# Reading an antibody interface on a Penicillium PEBP-like protein

The target is a Penicillium protein resembling the phosphatidylethanolamine-binding proteins (PEBPs), and the sequence used here may be a single domain of it. The binder is an antibody Fv, with heavy (HC) and light (LC) chains numbered sequentially rather than by an antibody convention.

Target sequence: MGILDYIQYGLGRALYPVRGHDSRQIIHHPAFKDVSAPNMLIEAPECGPSGSMMLPKHSGRGEDLLPELRWMPPESNEPVKEYVLICEDIDIPLPLVIHHGLFWAIPPSVTSAVPANVAAKPDVANQRRTDAGWRFIPNPMGTSYGGPAPPFGHGPHRYVFTIIALNDTLQFSEPEKASKDDIKNAMVGKVIGWGQWIGVFERIWGA

Starting Fv: VH: EVQLVQSGAEVKKPGASVKVSCKASGFNIASFLIHWVRQRPGQGLEWIGWILQKEGSTMFDPKFQGKARITVDASISTAYLELSRLRSDDTAVYYCSRGTLSYWGQGTLVTVSS VL: AVVMTQTPLSLPVTLGQPASISCKSSQSLLSSDGYNELNWFQQRPGQSPKRLIYLASDRVSGVPDRFSGSGSGTDFTLKISRVEAEDLGVYYCWQNFQHPYTFGQGTKLEIK

Structure prediction before any mutation:
């Protein structure tokens, strides 16, 4: 146990009240003004109901695997043309929200995600594509998806998996260079539904 | 895909130093633990230590403390192991690895002979 | 430091037969959340090590299901239900519960 581990723990304990950034989630962007309440079901059967603990295999103790997700199309008369899937940590000890995964250009026929869908081998990763052909925005760790890694001593963090249904596709002149802000802005006028599943994870001392 | 590609074999005389490189692709090298592991000829694996660049921290097995230095240059996605005051029993293959040793470099043979 | 002791150090096998490797730690590897910080690695001749098992019993994605890990606390076992030619090599347990992280001595799996 190094000195920096003790410093991180002390900062996590002191910064415990710095959390609960619910208002900074993607769903509060103006793109969602016409869909103020969730209208899609999304589940993570490996973990359980929304609010369940994520498993060690979903974190750096294992393989940082995306939990299996399943969703239903929105209750809407408009056809889905694209899905966007984002995982956000809303409890970080700074006044901001970071994504652990952000996937777009998901076909409307797709209603589930597994680790293989979000993997990105070198031959497609430079195009910001996953092996399944989806697009992604790298997380701050430089990967397509990263498992939970809350600060030691900061208590449990909520990882919010949001599925978003669009009635039109997102288009960019250079899709491999799109940012998170570009995705949010391009969704304006296109969001017809969304739903959330929340996973919880805590970094425990000595683990 | 995560890849770790190491520098080529080295031949050194006793008393010299060596600096082995490990270039990472597919992830931000500063955000993950990078380990070094030694394997002397015909022997098992020995953990040397790790670095986590974003937190400015290192950890070493006590028998390598002061012998080994681990650094990262994030601008070129490369980790380094530097060994000083080489002895013949430092002859080994040196591996870099990430996280919980989930990905491994191909190894670098360092030969120390008089 | 936590001492990791593997037995046997050399394990002659017949292809198609089971193999079992023991790893014992000098201290418990059981974390407060009920998981053991014990890993198994395979090193084929001339290759880098490859992780097979993490948290004592979780198989890495892509590792054949003939490999299984079990045990808790201080006593751990790696089993191969039917040894194939590609399984020959050296197997290591490794603990990442307490610094310094330590390997067992290795178990060489070889043809009888």
């Amino acid at each position: 146990m190094g000195i920096l581990d003790y410093i991180q723990y002390g900062l996590g304990r002191a910064l415990y009240p710095v959390r609960g950034h619910d208002s900074r989630q993607i769903i509060h962007h103006p793109a969602f003004k016409d869909v103020s309440a969730p209208n899609m079901l999304i589940e993570a059967p490996e973990c359980g109901p929304s609010g369940s603990m994520m498993l060690p295999k979903h974190s750096g103790r294992g393989e940082d695997l995306l939990p299996e997700l399943r969703w239903m199309p929105p209750e809407s008369n408009e056809p889905v043309k694209e899905y966007v899937l984002i995982c956000e940590d809303i409890d970080i000890p700074l006044p901001l929200v970071i994504h652990h995964g952000l996937f777009w250009a998901i076909p409307p026929s797709v209603t589930s995600a597994v680790p293989a869908n979000v993997a990105a081998k070198p031959d497609v990763a430079n195009q910001r594509r996953t092996d399944a052909g989806w697009r992604f925005i790298p997380n701050p760790m430089g990967t397509s998806y990263g498992g939970p890694a809350p600060p030691f001593g900061h208590g449990p963090h909520r990882y919010v998996f949001t599925i978003i249904a669009l009635n039109d596709t997102l288009q960019f002149s250079e899709p491999e260079k799109a940012s998170k802000d570009d995705i949010k802005n391009a969704m304006v006028g296109k969001v017809i539904g969304w739903g959330q599943w929340i996973g919880v994870f805590e970094r425990i001392w000595g683990a | 895909e995560v890849q770790l590609v190491q520098s080529g074999a080295e031949v050194k005389k006793p008393g010299a130093s060596v600096k082995v490189s490990c270039k990472a692709s597919g992830f931000n090298i500063a955000s993950f633990l990078i380990h070094w592991v030694r394997q002397r000829p015909g022997q098992g694996l020995e953990w040397i230590g790790w670095i986590l660049q974003k937190e400015g921290s290192t950890m070493f097995d006590p028998k390598f403390q002061g012998k080994a230095r681990i650094t990262v240059d994030a601008s070129i996605s490369t980790a380094y192991l530097e060994l000083s005051r080489l002895r013949s029993d430092d002859t080994a293959v040196y591996y870099c690895s990430r996280g919980t040793l989930s990905y491994w470099g191909q190894g670098t043979l360092v030969t120390v002979s008089s | 430091a936590v001492v990791m002791t593997q037995t046997p150090l050399s394990l002659p096998v017949t292809l198609g037969q089971p193999a079992s490797i023991s790893c014992k730690s000098s201290q418990s590897l059981l974390s407060s959340d009920g998981y053991n910080e014990l890993n198994w690695f395979q090193q084929r001749p001339g290759q880098s090590p490859k992780r097979l098992i993490y948290l004592a019993s979780d198989r890495v994605s892509g590792v054949p299901d003939r490999f299984s890990g079990s045990g808790s606390g201080t006593d751990f076992t790696l089993k191969i239900s039917r040894v194939e030619a590609e399984d020959l090599g050296v197997y290591y347990c490794w603990q990442n519960f307490q610094h310094p992280y330590t390997f067992g001595q290795g178990t060489k799996l070889e043809i009888k």

The starting site includes a largely polar stretch of the target, P56 to E63, which faces the LC. Target R61 forms salt bridges with LC D33 and E37, and target I204 also lies against LC D33. The HC meets target M141 and A120 to P122.

All structures and outcomes here are computed, not measured, and remain predictions until experiments test them. Each design is compared with the template, the best sequence up to that point.

## HC S57A

The calculation is indifferent to HC S57A. This CDR-H2 serine only grazes target L4, and alanine makes no lasting contact. The hydroxyl seems to contribute little, and the template is unchanged.

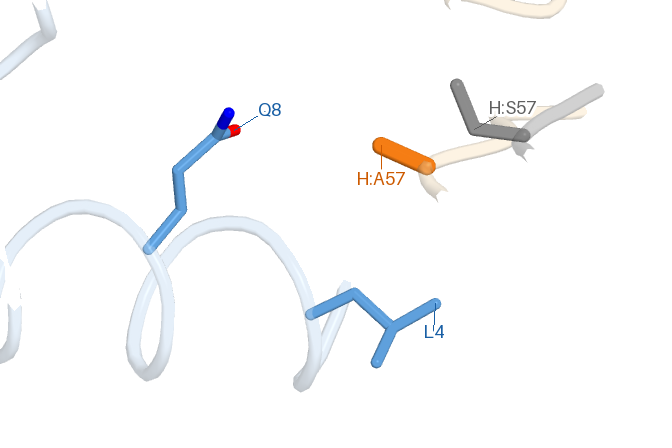
HC S57A near target L4 and Q8, with the old side chain in gray, the new one in orange and target residues in blue. The close-ups each come from a single predicted structure, whose polar contacts are dashed; only those that persist from model to model count as bonds in the text.

## LC Y54W

LC Y54W is strongly disfavored by the calculation. The framework tyrosine rests against target K57, G62 and E63 and hydrogen-bonds to E63. With tryptophan, the complex cannot be modelled reliably. A larger ring without the hydroxyl probably fits this spot poorly, so tyrosine stays.

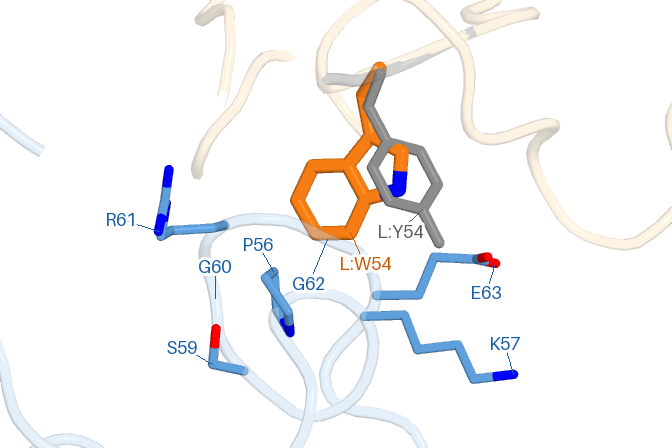
LC Y54W overlaid on the template's pose, beside target P56, K57 and S59 to E63.

## HC F32M

The calculation disfavors HC F32M. In CDR-H1, phenylalanine packs against target M141, whereas methionine holds no steady contact. Both are hydrophobic, but a flat, rigid ring likely offers the target's flexible methionine a better resting surface. The template keeps F32.

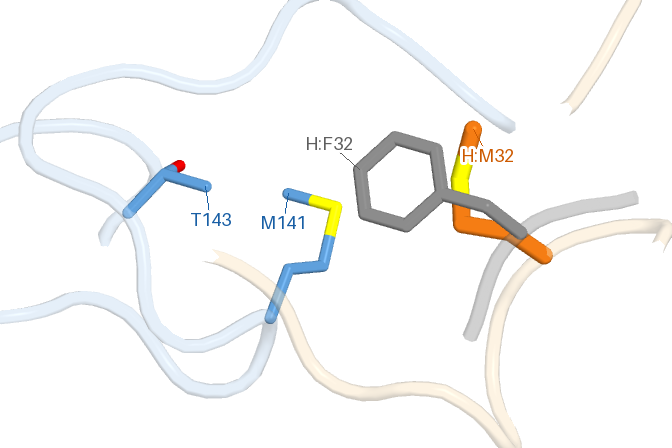
HC F32M near target M141 and T143.

## HC L52H

HC L52H is favored by the calculation and becomes the template. Neither leucine nor histidine consistently touches the target from this CDR-H2 position, so the contacts do not explain the gain. An effect on the loop's shape is possible.

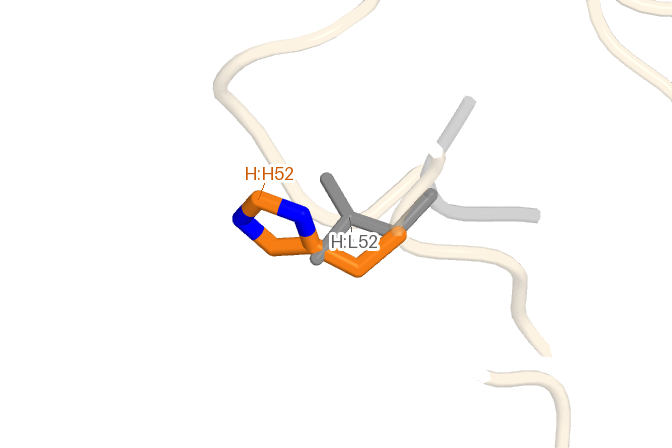
HC L52H, with no target residue close enough to be drawn.

## LC S32G

With LC S32G, predicted binding is essentially unchanged. The CDR-L1 serine brushes target I204, and glycine loses that faint contact at no apparent cost. The replacement is not carried forward from this design.

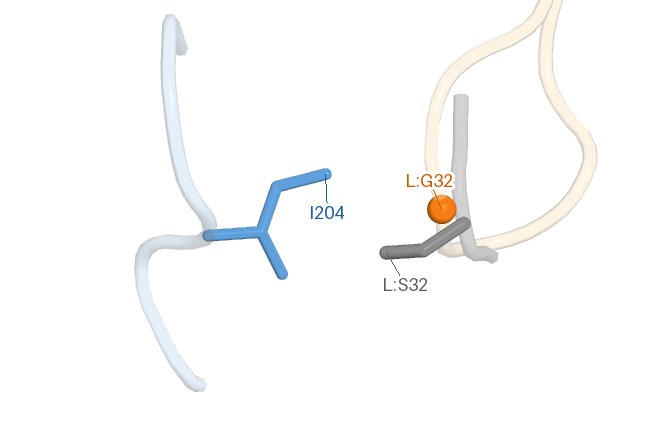
LC S32G near target I204.

## HC G26H + HC N28F + HC F32Y + LC Y35I

The combination HC G26H + HC N28F + HC F32Y + LC Y35I is heavily disfavored and is discarded. In the template, HC G26 skims target G142 and T143, HC N28 hydrogen-bonds to the backbone of target P140 and M141, and HC F32 packs against M141. LC Y35 lies against target P56.

The variant has no trustworthy pose from which to read new contacts. Larger side chains may crowd CDR-H1, while isoleucine removes the ring beside P56, but no single replacement can be blamed.

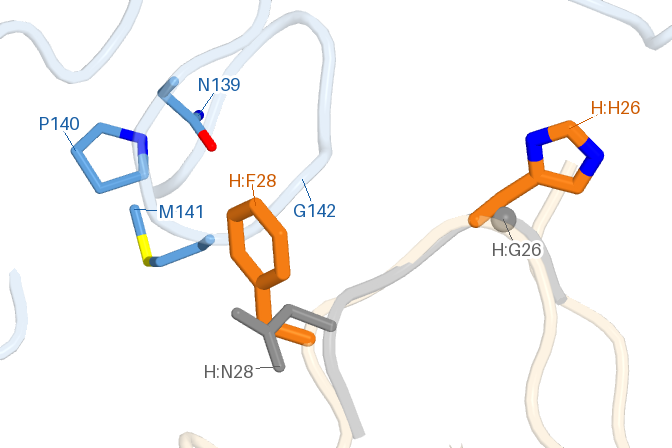
HC N28F and G26H overlaid on the template's pose, beside target N139 to G142.

## HC F27R + HC M59W + LC Y35S + LC F97L

The calculation strongly disfavors HC F27R + HC M59W + LC Y35S + LC F97L, and the template stands. HC F27 lightly touches target M141 to T143, HC M59 grazes target G2, and LC F97 grazes target G206. The variant's placement is too uncertain to interpret.

Like the previous design, this one removes LC Y35, which suggests, without proving, that its ring against target P56 matters. Putting a charge at HC 27, where phenylalanine often supports CDR-H1, could also contribute.

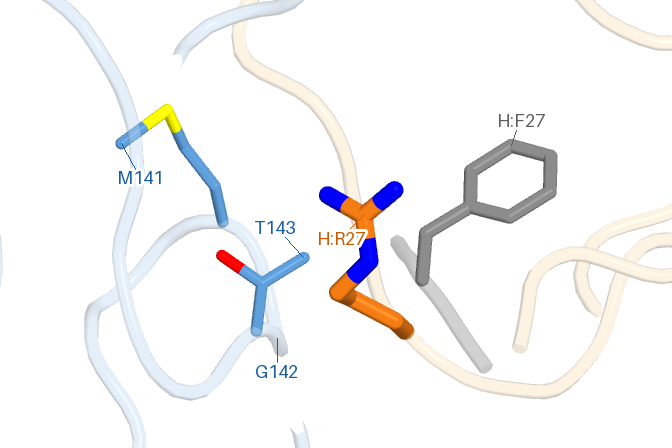
HC F27R overlaid on the template's pose, beside target M141, G142 and T143.

## HC E55Y + HC S57A + LC S32G + LC H99E

Together, HC E55Y + HC S57A + LC S32G + LC H99E are favored, and all enter the template. In CDR-H2, E55 has a hydrogen bond to target Q8 and a salt bridge with target R203. Tyrosine trades these for packing against target L4, while HC A57 touches L4 less than serine does. HC W50 now packs against target I3 and L4, and HC H52 against L4.

In CDR-L3, H99 only brushes target D5. Glutamate lies against target G2 and hydrogen-bonds to the backbone of I3. LC G32 gains a main-chain hydrogen bond with target G206, although LC S31 loses its bond to target R61.

Covering the hydrophobic side of the target's N-terminal helix plausibly helps. HC S57A and LC S32G were each neutral on earlier templates, which points toward the other replacements, though they may behave differently in combination.

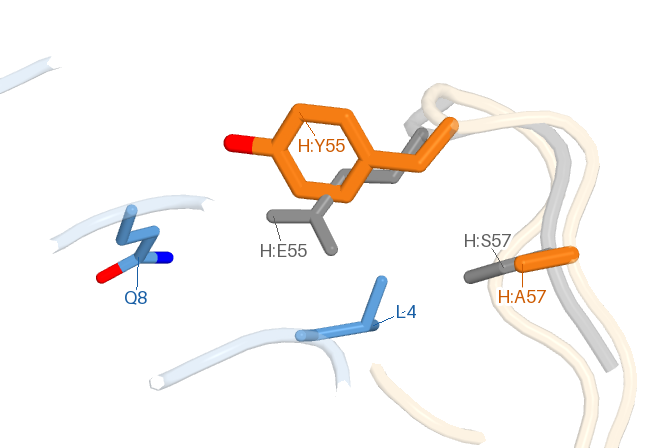
HC E55Y and S57A near target L4 and Q8, with the old binder overlaid on the new pose.

## HC R98S

HC R98S is disfavored by the calculation, so arginine remains. At the base of CDR-H3, R98 makes only glancing contact with target D64, and serine makes no steady contact. The bond between LC G32 and target G206 also disappears. Arginine may provide a useful charge near D64 or help set the Fv's position.

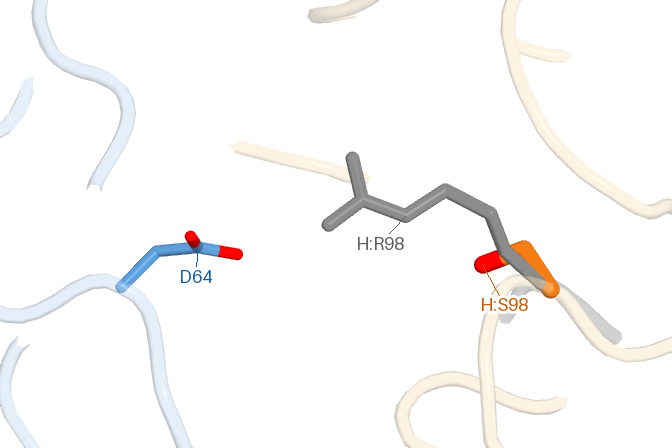
HC R98S near target D64.

## LC E99T

The calculation disfavors LC E99T by a wide margin, and it is dropped. Threonine merely brushes target M1 and G2, giving up glutamate's hydrogen bond to the I3 backbone. LC G32 and N96 lose main-chain bonds with target G206 and M1, respectively, and LC D33 stops packing against target I204. New packing between HC L33 and target L4 does not compensate.

Backbone NH groups at the start of a helix lack partners within it, and a carboxylate suits them well. Losing that anchor may loosen the neighboring contacts.

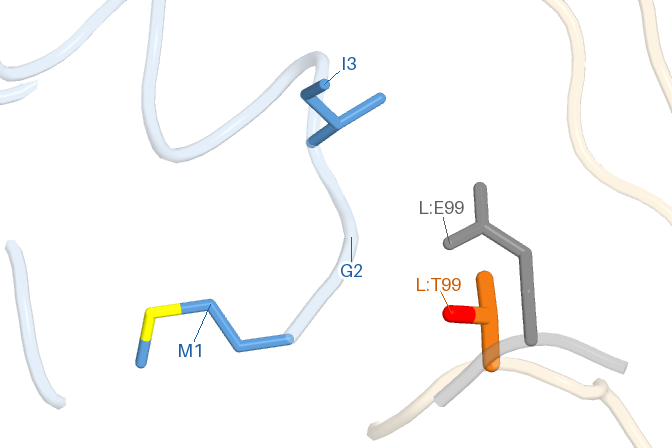
LC E99T near target M1, G2 and I3.

## LC S31T

LC S31T is favored and joins the template. The CDR-L1 serine only skims target M1, R61 and G206, while threonine packs against M1. LC D33 also gains a hydrogen bond to the backbone of target I204. The added methyl group probably fills a small gap while preserving the hydroxyl.

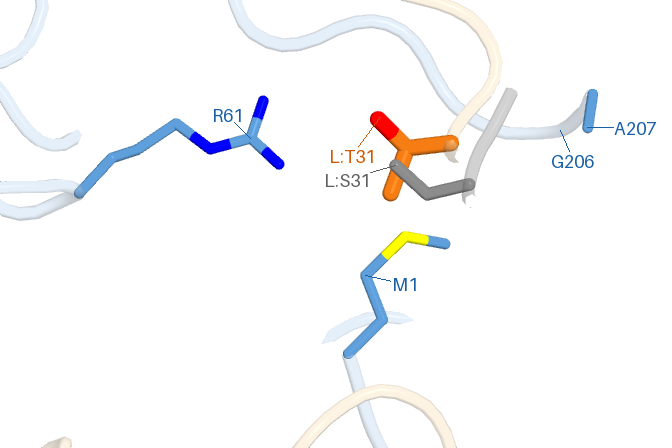
LC S31T among target M1, R61, G206 and A207.

## HC L33V + HC K54L + HC T58E + LC E99D

The calculation favors HC L33V + HC K54L + HC T58E + LC E99D, making this the template. HC 33 grazes target L4 before and after, and HC 54 and 58 have no steady contact in either form. LC D99 loses the packing against target G2 but keeps the hydrogen bond to I3, consistent with the carboxylate being the useful feature.

HC Y55 now also packs against target I7 and Q8, and LC F97 takes over from LC N96 in bonding to the backbone of target M1. HC H52 loses its packing against target L4, and LC T31 against M1. A better fit along the helix may explain the gain, but no replacement is isolated.

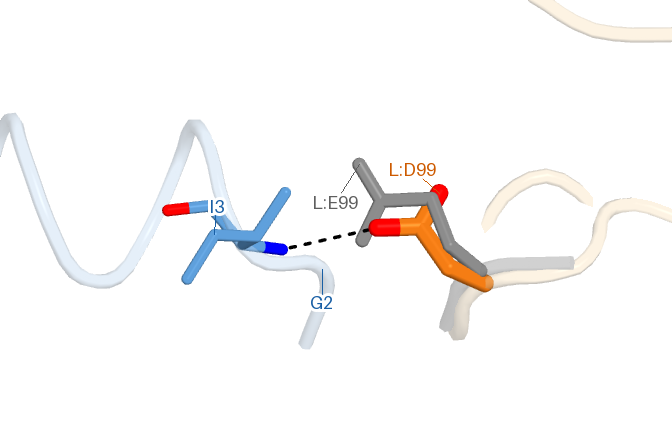
LC E99D near target G2 and I3.

## HC N28V

HC N28V is neither favored nor disfavored, and the template retains asparagine. Both residues pack against target M141 and form a main-chain hydrogen bond with it. That bond needs no particular side chain, which likely explains why similarly sized valine is tolerated.

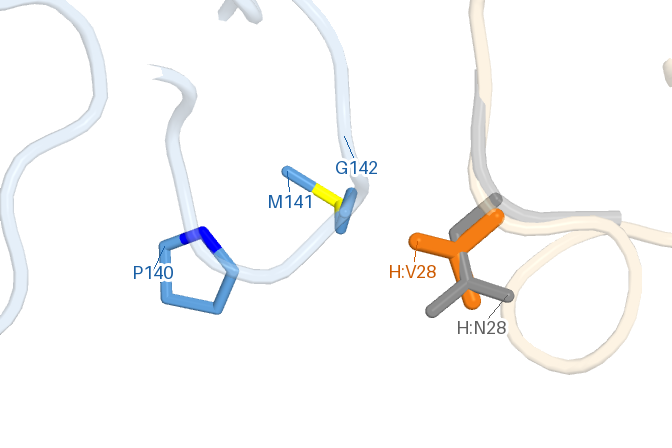
HC N28V beside target P140, M141 and G142.

## LC Y54R

LC Y54R is sharply disfavored by the calculation and is set aside. Tyrosine's contacts with target K57, G62 and E63 give way to a complex that cannot be placed with confidence. Arginine could in principle pair with E63, but it lacks the ring and brings positive charge near K57 and R61. As with tryptophan, the likely problem is losing tyrosine's particular fit.

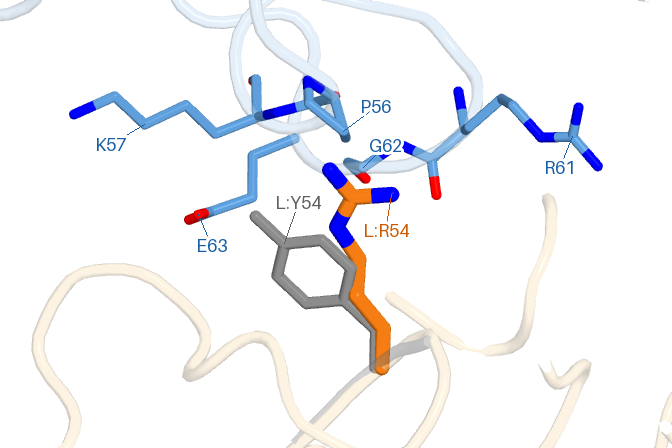
LC Y54R overlaid on the template's pose, beside target P56, K57 and R61 to E63.

## HC G26S + LC Y54F + LC D58T + LC F97L

The set HC G26S + LC Y54F + LC D58T + LC F97L is disfavored and is not adopted. LC F54 keeps the packing against target K57, G62 and E63 but loses the hydrogen bond. HC S26 adds faint contacts with target A120 and A125, and LC T58 loses aspartate's light touch on target P56. LC L97 preserves phenylalanine's packing against target M1 and its main-chain bonds with M1 and G2.

Elsewhere, HC Q3 gains contact with target P122, LC L55 with target R61, and LC Q98 with the backbone of target M1. The missing tyrosine hydroxyl is a reasonable suspect for the net loss, though the other replacements may share responsibility.

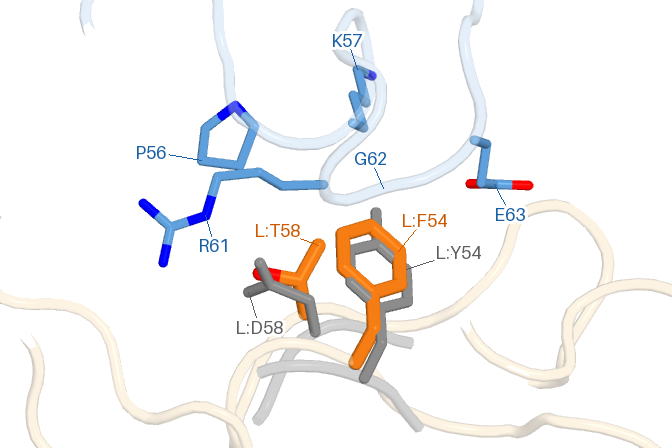
LC Y54F and D58T near target P56, K57 and R61 to E63.

## The resulting Fv

The best design is the template completed by HC L33V + HC K54L + HC T58E + LC E99D. It also carries HC L52H + HC E55Y + HC S57A + LC S31T + LC S32G. The calculation strongly favors it over the start and models its interface with confidence.

Final Fv: VH: EVQLVQSGAEVKKPGASVKVSCKASGFNIASFVIHWVRQRPGQGLEWIGWIHQLYGAEMFDPKFQGKARITVDASISTAYLELSRLRSDDTAVYYCSRGTLSYWGQGTLVTVSS VL: AVVMTQTPLSLPVTLGQPASISCKSSQSLLTGDGYNELNWFQQRPGQSPKRLIYLASDRVSGVPDRFSGSGSGTDFTLKISRVEAEDLGVYYCWQNFQDPYTFGQGTKLEIK

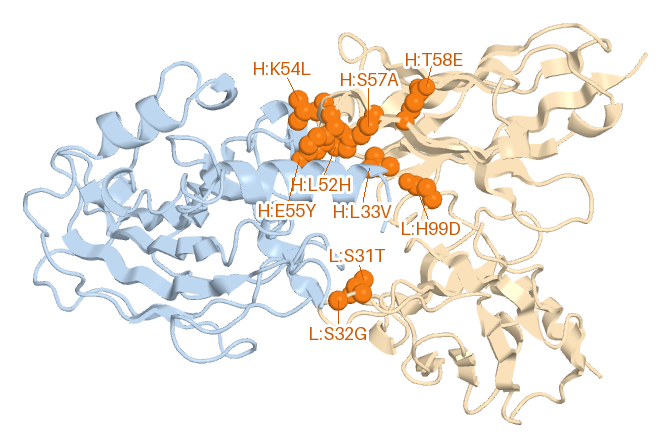
The final complex, with the target in pale blue, the binder in pale orange and side chains that differ from the start as orange spheres.

## What this target wants from a binder

At the target's N-terminal helix, the predictions favor broad nonpolar surfaces: HC W50 and M59 against I3, W50 also against L4, and HC Y55 along L4, I7, Q8 and L11. They favor an acidic residue at LC 99 for the target's I3 backbone and threonine over serine at LC 31, while LC 97 meets the target's M1 and G2 through its main chain.

Around target P56 to E63, the favored designs keep LC D33 and E37 paired with R61, LC Y35 and L55 against P56, and LC R51 and S61 hydrogen-bonded to G62 and E63, respectively. LC 54 appears to need tyrosine, with both its ring and its hydroxyl. At target M141, the predictions prefer phenylalanine to methionine at HC 32 and accept asparagine or valine at HC 28.

The predictions argue against replacing LC Y54, putting threonine at LC 99 or shortening HC R98 to serine. Less certainly, they also discourage crowding CDR-H1 and removing the ring of LC Y35.